Reading a minibinder interface on a PhzF family protein

The target, a phenazine biosynthesis PhzF family protein from Hyphomicrobiales: MRRYAYETVDVFTETRFGGNQLAVFTDARGLSDAEMQSLAAEMNYSETTFVLPPADPANTARVRIFTRTHEMPFAGHPNVGTAFVLARHGRDSGGVLRFEEIAGLVTVKVASDAAGEITGATIAAPQPLSTGVALPAEAIAACAGLKPEDVLVSRHKPIRASVGVFFVLAEVAPEALARATPDLTQFRALRDATPGLEGRLSLFLYVRDGQSIRARMFAPISGTWEDPATGSASATLAALLLSIDGCDSATFTLTQGAEMGRPSLLQITARREADGIRATVGGSCVPVFRGEALL

The starting minibinder, 76 residues long: DDFSFDDFDLSPEERERNKEQAMRNFDEFLSGADPEFKAEFMSMMEDYFDSGFDALEDFMNSEDGQEFFEELRRQR

Modelled complex:
């Protein structure tokens, strides 16, 4: 009987049973592709990661990522949870982990509290801030089932922006965020009327109160009615707000997914660099289960 | 300010090596696929890689990306 240790974590939360679930098999040597897929299906989380020795000994590990039904060639959000687990086993190098994935190398930095305990992890957005077209508040309101006056424009008009992937960022009135719901017909109409959107419309609605942000992300054209935790959009927003505020650096705490019943907490930073405004996104993780799979 | 982008960033030489390794990994990942499908996918991945990983994530979540996973599953 072969035994494979695993740990589960809730990612983007400071308390158990929030955020996103992740299972991590910390030493997957000897598992076949079919066995990895069966284990991911057995876990029944959105993703499960399998940690293997790196090809380059300068890197931390090779990491394979499986959904319930297939392997993904890269990791977005599971890298935070995997780094958290591995760093708690002392596998970081000075708080840095480098994962070999099908789509390339991913660098992750872990965070520690005052007592030295690993609390979470952070990844950097791949590009500096760039901005594109501004969009009419009334069109954004229509896309979100809101009134035009619910979309606030004093800080900025709704605007296309990116730190790697483009989103339309729009500030809304505090009471409007919970009322928002995507309208696919209006999304398609705005996309079709606006060449500067380049055929895609992912809408990130937010409410800012100082350094605290509440957000929701709708991308119904792309098949995502609502996304519970959108790290790239959150990093983009941090960069945009820094640009508007005119500071050298900023840190924000962002919540997302509350309306979906799985609130997530993201830590986002932005900093002015020589080549533009760069951003990071990360969050806390909490361990839930430890166990062994028997094969 | 508790971090440096130096820990995240790759040098131009490291970035080129990373791209080359990723393309080899994709070649292996697609090793059971129809040759024309594989060639077109590899061309798309090179373009997306030059544009950043987030663009690749968008493809994998798109209708075309979903069709890719369904076809790959049928071949296995």
């Amino acid at each position: 009987m072969r035994r494979y240790a695993y740990e589960t974590v809730d990612v983007f939360t400071e308390t158990r049973f929030g955020g996103n679930q992740l299972a991590v098999f910390t030493d997957a040597r000897g598992l076949s592709d079919a066995e990895m897929q069966s284990l991911a299906a057995e876990m029944n989380y959105s993703e499960t990661t399998f940690v293997l020795p790196p090809a380059d000994p300068a890197n931390t590990a090779r990491v394979r990522i499986f959904t319930r039904t297939h392997e993904m060639p890269f990791a977005g959000h599971p890298n935070v949870g995997t780094a958290f687990v591995l760093a708690r086993h002392g596998r970081d190098s000075g708080g840095v982990l480098r994962f070999e994935e099908i789509a390339g190398l991913v660098t992750v930095k872990v965070a520690s509290d005052a007592a030295g305990e690993i609390t979470g992890a952070t990844i950097a957005a791949p590009q500096p801030l760039s901005t594109g077209v501004a969009l009419p508040a009334e069109a954004i309101a229509a896309c979100a089932g809101l009134k035009p006056e619910d979309v606030l424009v004093s800080r900025h008009k709704p605007i296309r922006a990116s730190v790697g992937v483009f989103f339309v960022l729009a500030e809304v009135a505090p009471e409007a965020l919970a009322r928002a719901t995507p309208d696919l017909t209006q999304f398609r109409a705005l996309r079709d009327a606006t060449p500067g959107l380049e055929g895609r419309l992912s809408l990130f609605l937010y409410v800012r109160d100082g350094q605290s942000i509440r957000a929701r992300m709708f991308a119904p054209i792309s098949g995502t009615w609502e996304d519970p935790a959108t790290g790239s959009a959150s990093a983009t927003l941090a960069a945009l707000l820094l640009s508007i505020d005119g500071c050298d650096s900023a840190t924000f705490t962002l919540t997302q997914g509350a309306e979906m019943g799985r609130p997530s907490l993201l830590q986002i930073t932005a900093r002015r660099e020589a080549d533009g405004i760069r951003a990071t996104v990360g969050g806390s993780c909490v361990p839930v289960f430890r166990g062994e799979a028997l094969l | 300010d508790d971090f440096s982008f130096d820990d995240f960033d790759l040098s131009p030489e490291e970035r080129e090596r990373n791209k080359e390794q990723a393309m080899r990994n994709f070649d292996e990942f697609l090793s059971g696929a129809d040759p024309e499908f594989k060639a077109e996918f590899m061309s798309m991945m090179e373009d997306y890689f030059d544009s950043g990983f987030d663009a690749l994530e968008d493809f994998m979540n798109s209708e075309d990306g979903q069709e890719f996973f369904e076809e790959l599953r049928r071949q296995r």

The site spans strands and loops of the target. The binder's N-terminal loop lays Phe3, Phe5 and Phe8 across the strands, while nearby aspartates pair with target Lys109, Arg271 and Arg278. Binder helix 1 follows target Glu101 to Leu105, and helices 3 and 4 meet the target loop from His70 to Phe74. Every structure and every effect on binding described here comes from computation, not experiment. Each design is compared with its parent, the best design so far.

Design 1. Versus the starting parent, the combination F26L, Y48Q, L56A and E57P is predicted to bind better. The binder shifts, and in helix 3 Ala56 takes over from residue 57 against target Phe74. The smaller Leu26 keeps target Ile102 but gives up Pro73 and Ala103, while Gln48 only grazes target Gln127. These contacts do not clearly explain the gain. All four substitutions carry forward.

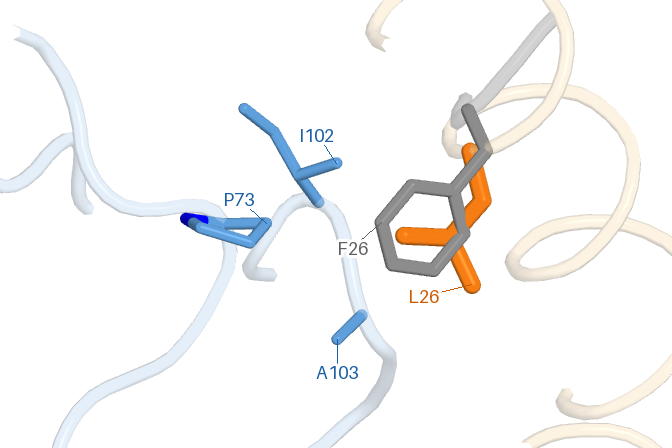
F26L beside target Pro73, Ile102 and Ala103, with the old side chain gray, the new one orange and target residues blue. The close-ups each come from a single predicted structure, whose polar contacts are dashed; the text follows the consensus of the predictions, so the two can differ.

Design 2. If the binder is given E14F, A22E, D58E and F69D, it will likely bind far worse. No reliable pose emerges, so only the old contacts offer clues. Glu14 loses the charge that pairs with target Arg98, and acids replace Ala22, against target Ala103, and Phe69, against target His70, Met72 and Pro73. Burying charge on such largely nonpolar surfaces is plausibly costly.

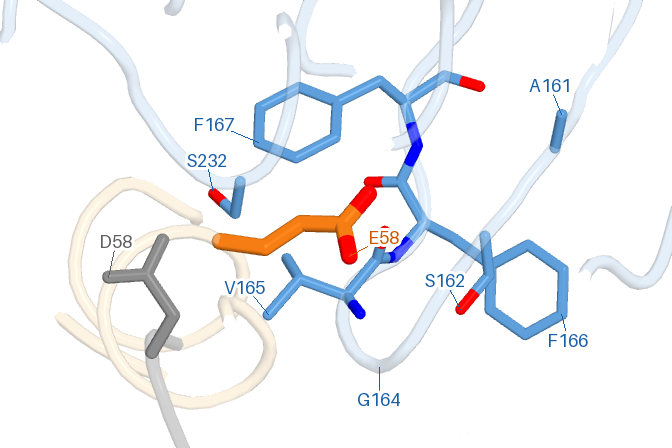
D58E, overlaid on the parent's pose, near target Gly164, Val165 and Ser232.

Design 3. Once D58W is introduced, the modelled interaction strengthens. Asp58, in helix 3, has no lasting partner. With tryptophan there the binder repositions, and the new residue lies along target Ile123 to Pro126 and Val281, hydrogen bonding to the Ala124 backbone. The large ring probably helps by covering nonpolar surface that aspartate cannot use. This design becomes the parent.

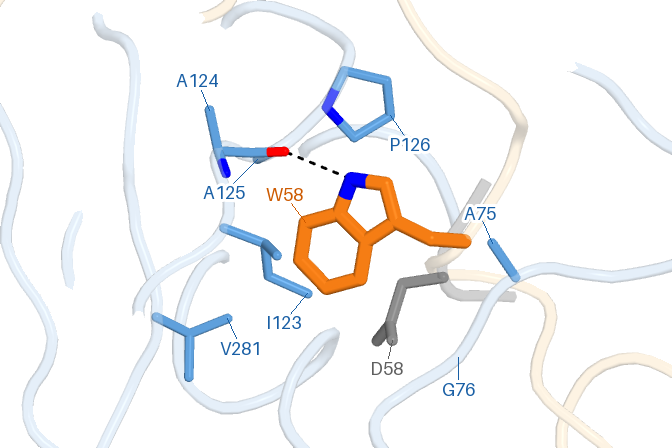
D58W among target Ile123, Ala124, Ala125, Pro126 and Val281.

Design 4. The D64E variant's predicted affinity stays about level with the parent's. Either acid at this helix 4 position forms a salt bridge with target Arg200, and the longer glutamate's added packing appears to matter little. Asp64 stays.

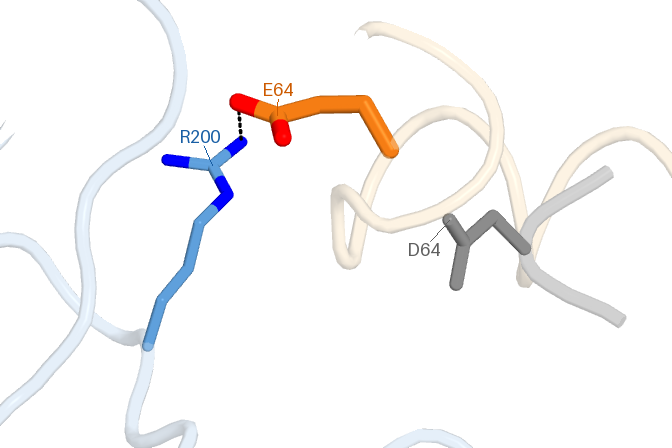
D64E beside target Arg200, with the parent overlaid on the variant's pose.

Design 5. Versus the parent, R17K is expected to bind about equally well. Arg17, in helix 1, makes no persistent contact, whereas lysine forms a salt bridge with target Asp56. The attraction may only repay the cost of drawing both charges away from water. Arg17 is retained.

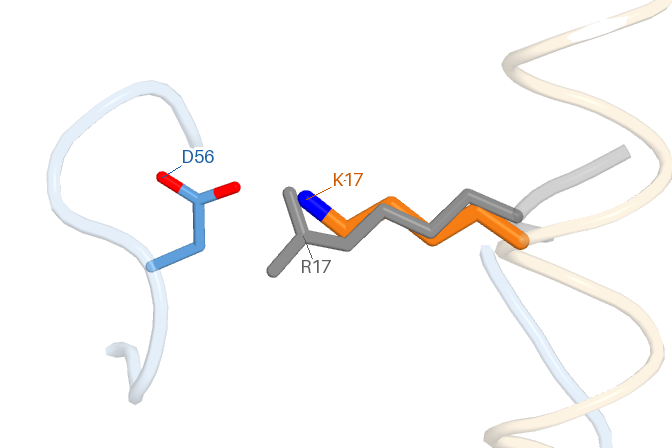
R17K beside target Asp56.

Design 6. If the binder is given E63N, it will likely bind much as before. Glu63, in helix 4, sits near the like charge of target Asp227. Asparagine removes that pairing and hydrogen bonds to target Thr224. The contacts do not explain why this brings no gain, and the parent stands.

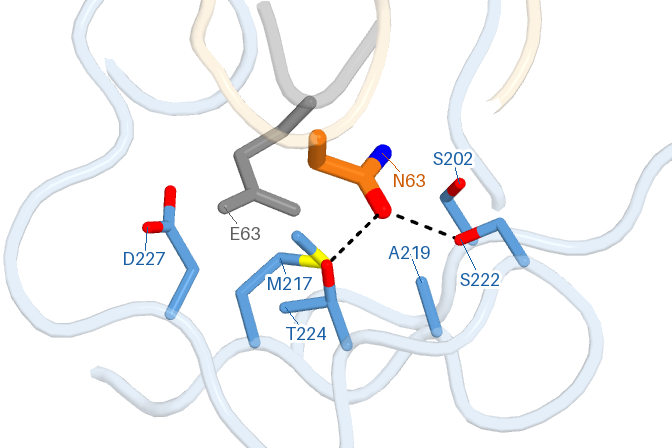
E63N near target Ser222, Thr224 and Asp227.

Design 7. Once M60F and F69L are introduced, the computed interaction strengthens. As the pose adjusts, residue 60 in helix 3 moves from target Phe74 to Pro73 and Ala103. Residue 69 in helix 4, which only brushes target Phe74 in the parent, settles against Met72 and Pro73, and binder Trp58 picks up Phe74. The nonpolar side chains seem to fit this loop better, though neither substitution is tested alone. Both carry forward.

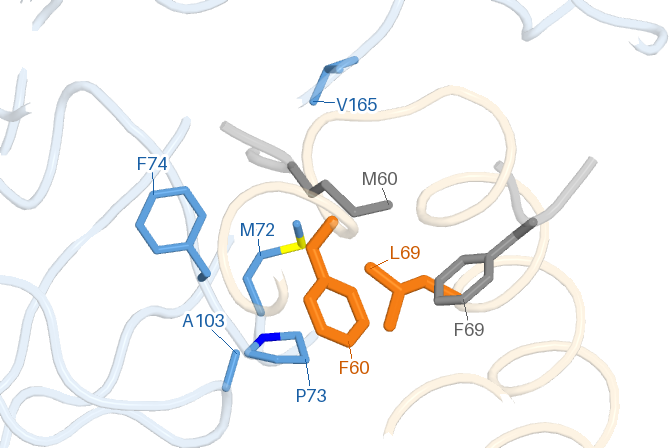
M60F and F69L with target Met72, Pro73, Phe74 and Ala103.

Design 8. The R73E variant's affinity is predicted to stay near the parent's. Binder Arg73, in helix 4, rests against target His70 and hydrogen bonds to it. Glutamate keeps only the packing, which suggests that neither the bond nor the positive charge is essential. Arg73 remains.

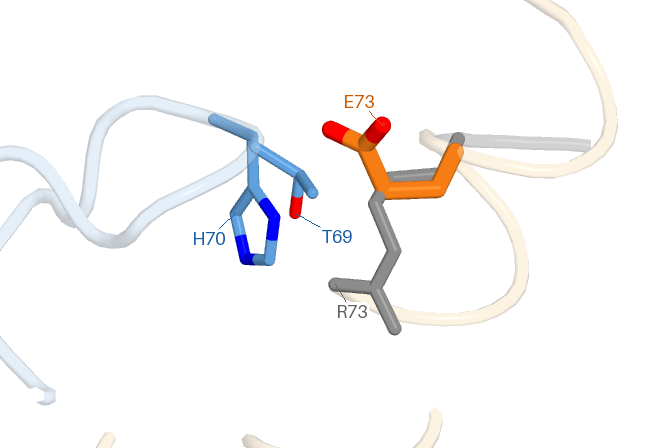
R73E beside target Thr69 and His70.

Design 9. Versus the parent, the set D54G, P57E, W58D and R73A is predicted to bind far worse. Trp58 gives up its broad contact with target Phe74, Ala125, Pro126, Val165 and Ser232, and in the altered pose Asp58 pairs with target Arg200. Gly54 gains a backbone hydrogen bond to target Gly164, Glu57 keeps target Phe74 but loses Ala103, and Ala73 scarcely reaches target His70. Given design 3, losing tryptophan is the likeliest cause, although the other substitutions may contribute.

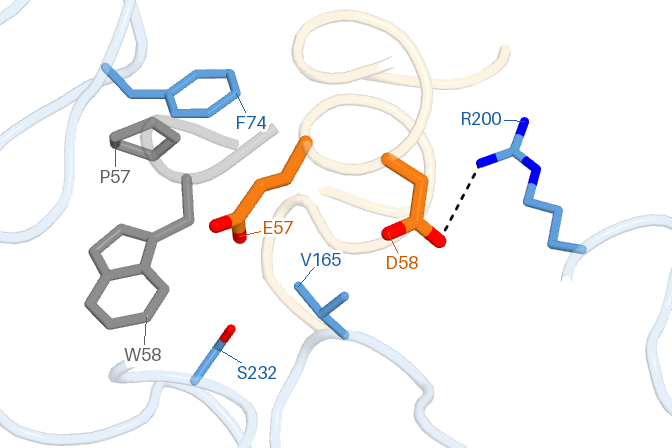
W58D and P57E near target Phe74, Val165, Arg200 and Ser232, with the parent overlaid on the variant's pose.

Design 10. If the binder is given N61E, it is expected to bind much the same. Both side chains lie against target Phe74 from helix 3, and glutamate adds a hydrogen bond to the target's Gly76 backbone. Partly burying a charge may cancel that benefit. Asn61 is kept.

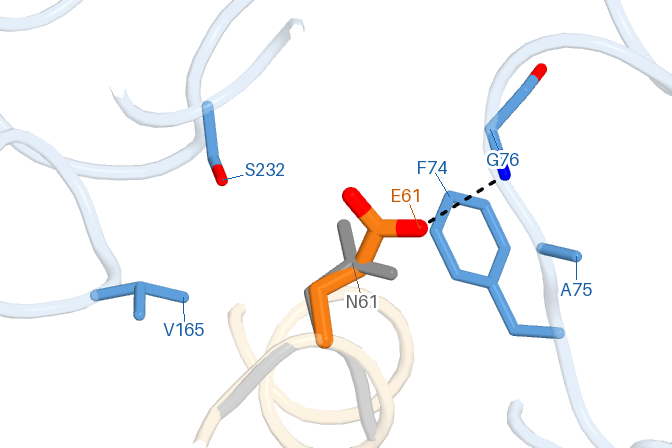
N61E near target Phe74, Ala75 and Gly76.

Design 11. Once F8L is introduced, the modelled interaction weakens. In the N-terminal loop, Phe8 spans target Thr107, Lys109 and Thr122 to Ala124, whereas leucine reaches only Thr107 and Ala124. Binder Phe3 also loses its packing against target Thr269 and Arg271. Thinner coverage of the strands probably accounts for the decline, and Phe8 stays.

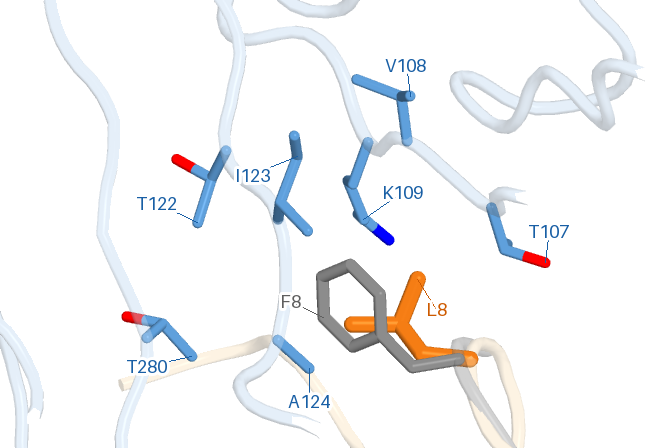
F8L over target Thr107, Lys109, Thr122 and Ala124.

Design 12. With F5L, F8N, L69A and R73K, predicted affinity sinks far below the parent's. The binder cannot be placed with any certainty. In the parent, Phe5 and Phe8 cover the strands around target Ala124, Leu69 covers target Met72 and Pro73, and Arg73 meets target His70. Eroding both regions together may be too much, but individual effects cannot be separated.

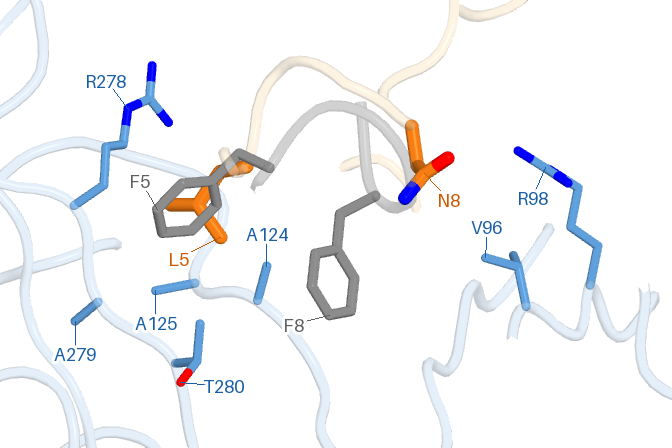
F5L and F8N with target Val96, Arg98, Ala124 and Arg278 to Thr280.

Design 13. Versus the parent, the pair E14P and L26M is computed to bind far worse. Met26 keeps target Ile102 and adds Ala103, while Pro14 loses the salt bridge to target Arg98. Proline lacks a backbone amide hydrogen and may disturb helix 1, but that is an inference, and the contacts alone do not explain so large a drop.

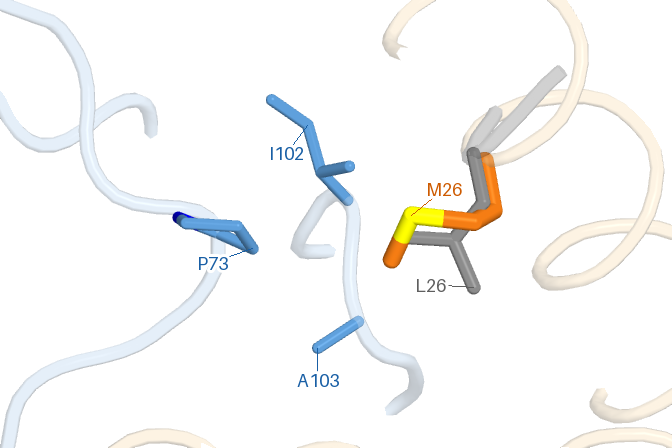
L26M beside target Pro73, Ile102 and Ala103.

Design 14. If the binder is given F3E, F5K, L69M and R73E, it will likely bind about as well as the parent. Residues 3 and 5 let go of the strands around target Arg271 and Thr280, while Met69 still covers target Met72 and Pro73, and Glu73 still meets target His70. Phe3 and Phe5 thus look dispensable here. The bridge from binder Glu14 to target Arg98 also disappears, so its loss alone is unlikely to explain design 13. The parent is unchanged.

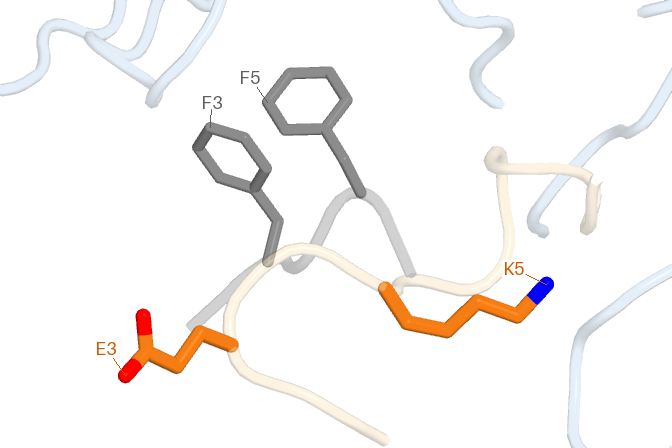
F5K and F3E, with the parent overlaid on the variant's pose.

Design 15. The F8V variant's predicted affinity stays roughly level with the parent's. Valine keeps only target Thr107 and Lys109, but binder Phe3 moves over to cover target Lys109, Thr122 and Ala124. This compensation, absent with leucine, may explain why the smaller valine is tolerated. The substitution is not adopted.

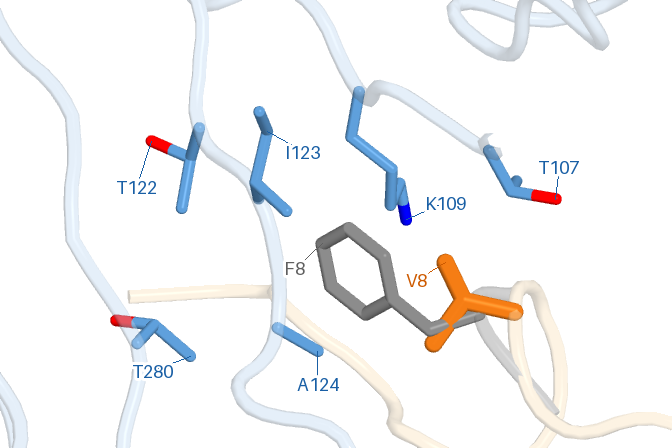
F8V over target Thr107, Lys109, Thr122 and Ala124.

The best overall is design 7, which is predicted to bind far better than the start and has a confidently modelled interface. It carries F26L, Y48Q, L56A, E57P, D58W, M60F and F69L.

Its sequence: DDFSFDDFDLSPEERERNKEQAMRNLDEFLSGADPEFKAEFMSMMEDQFDSGFDAAPWFFNSEDGQEFLEELRRQR

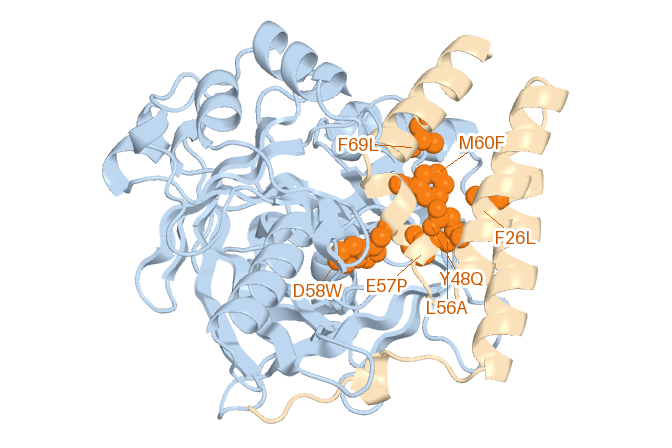
The final complex, with the target pale blue, the binder pale orange and side chains that differ from the start as orange spheres.

Against this target, the predictions favor nonpolar coverage. The clearest case is tryptophan at binder position 58, lying among target Phe74, Pro126 and Val165. They also favor phenylalanine at 60 together with leucine at 69, where methionine appears acceptable too, to cover target Met72, Pro73 and Ala103. On the strands, they favor an aromatic ring over target Thr122 and Ala124, normally supplied by binder Phe8.

Extra salt bridges and hydrogen bonds from binder positions 17, 61 and 63 bring no clear predicted gain. The predictions argue against acids at binder positions 22 and 58, aspartate or alanine at 69, asparagine at 8 and proline at 14, although most of these warnings rest on designs with several substitutions at once.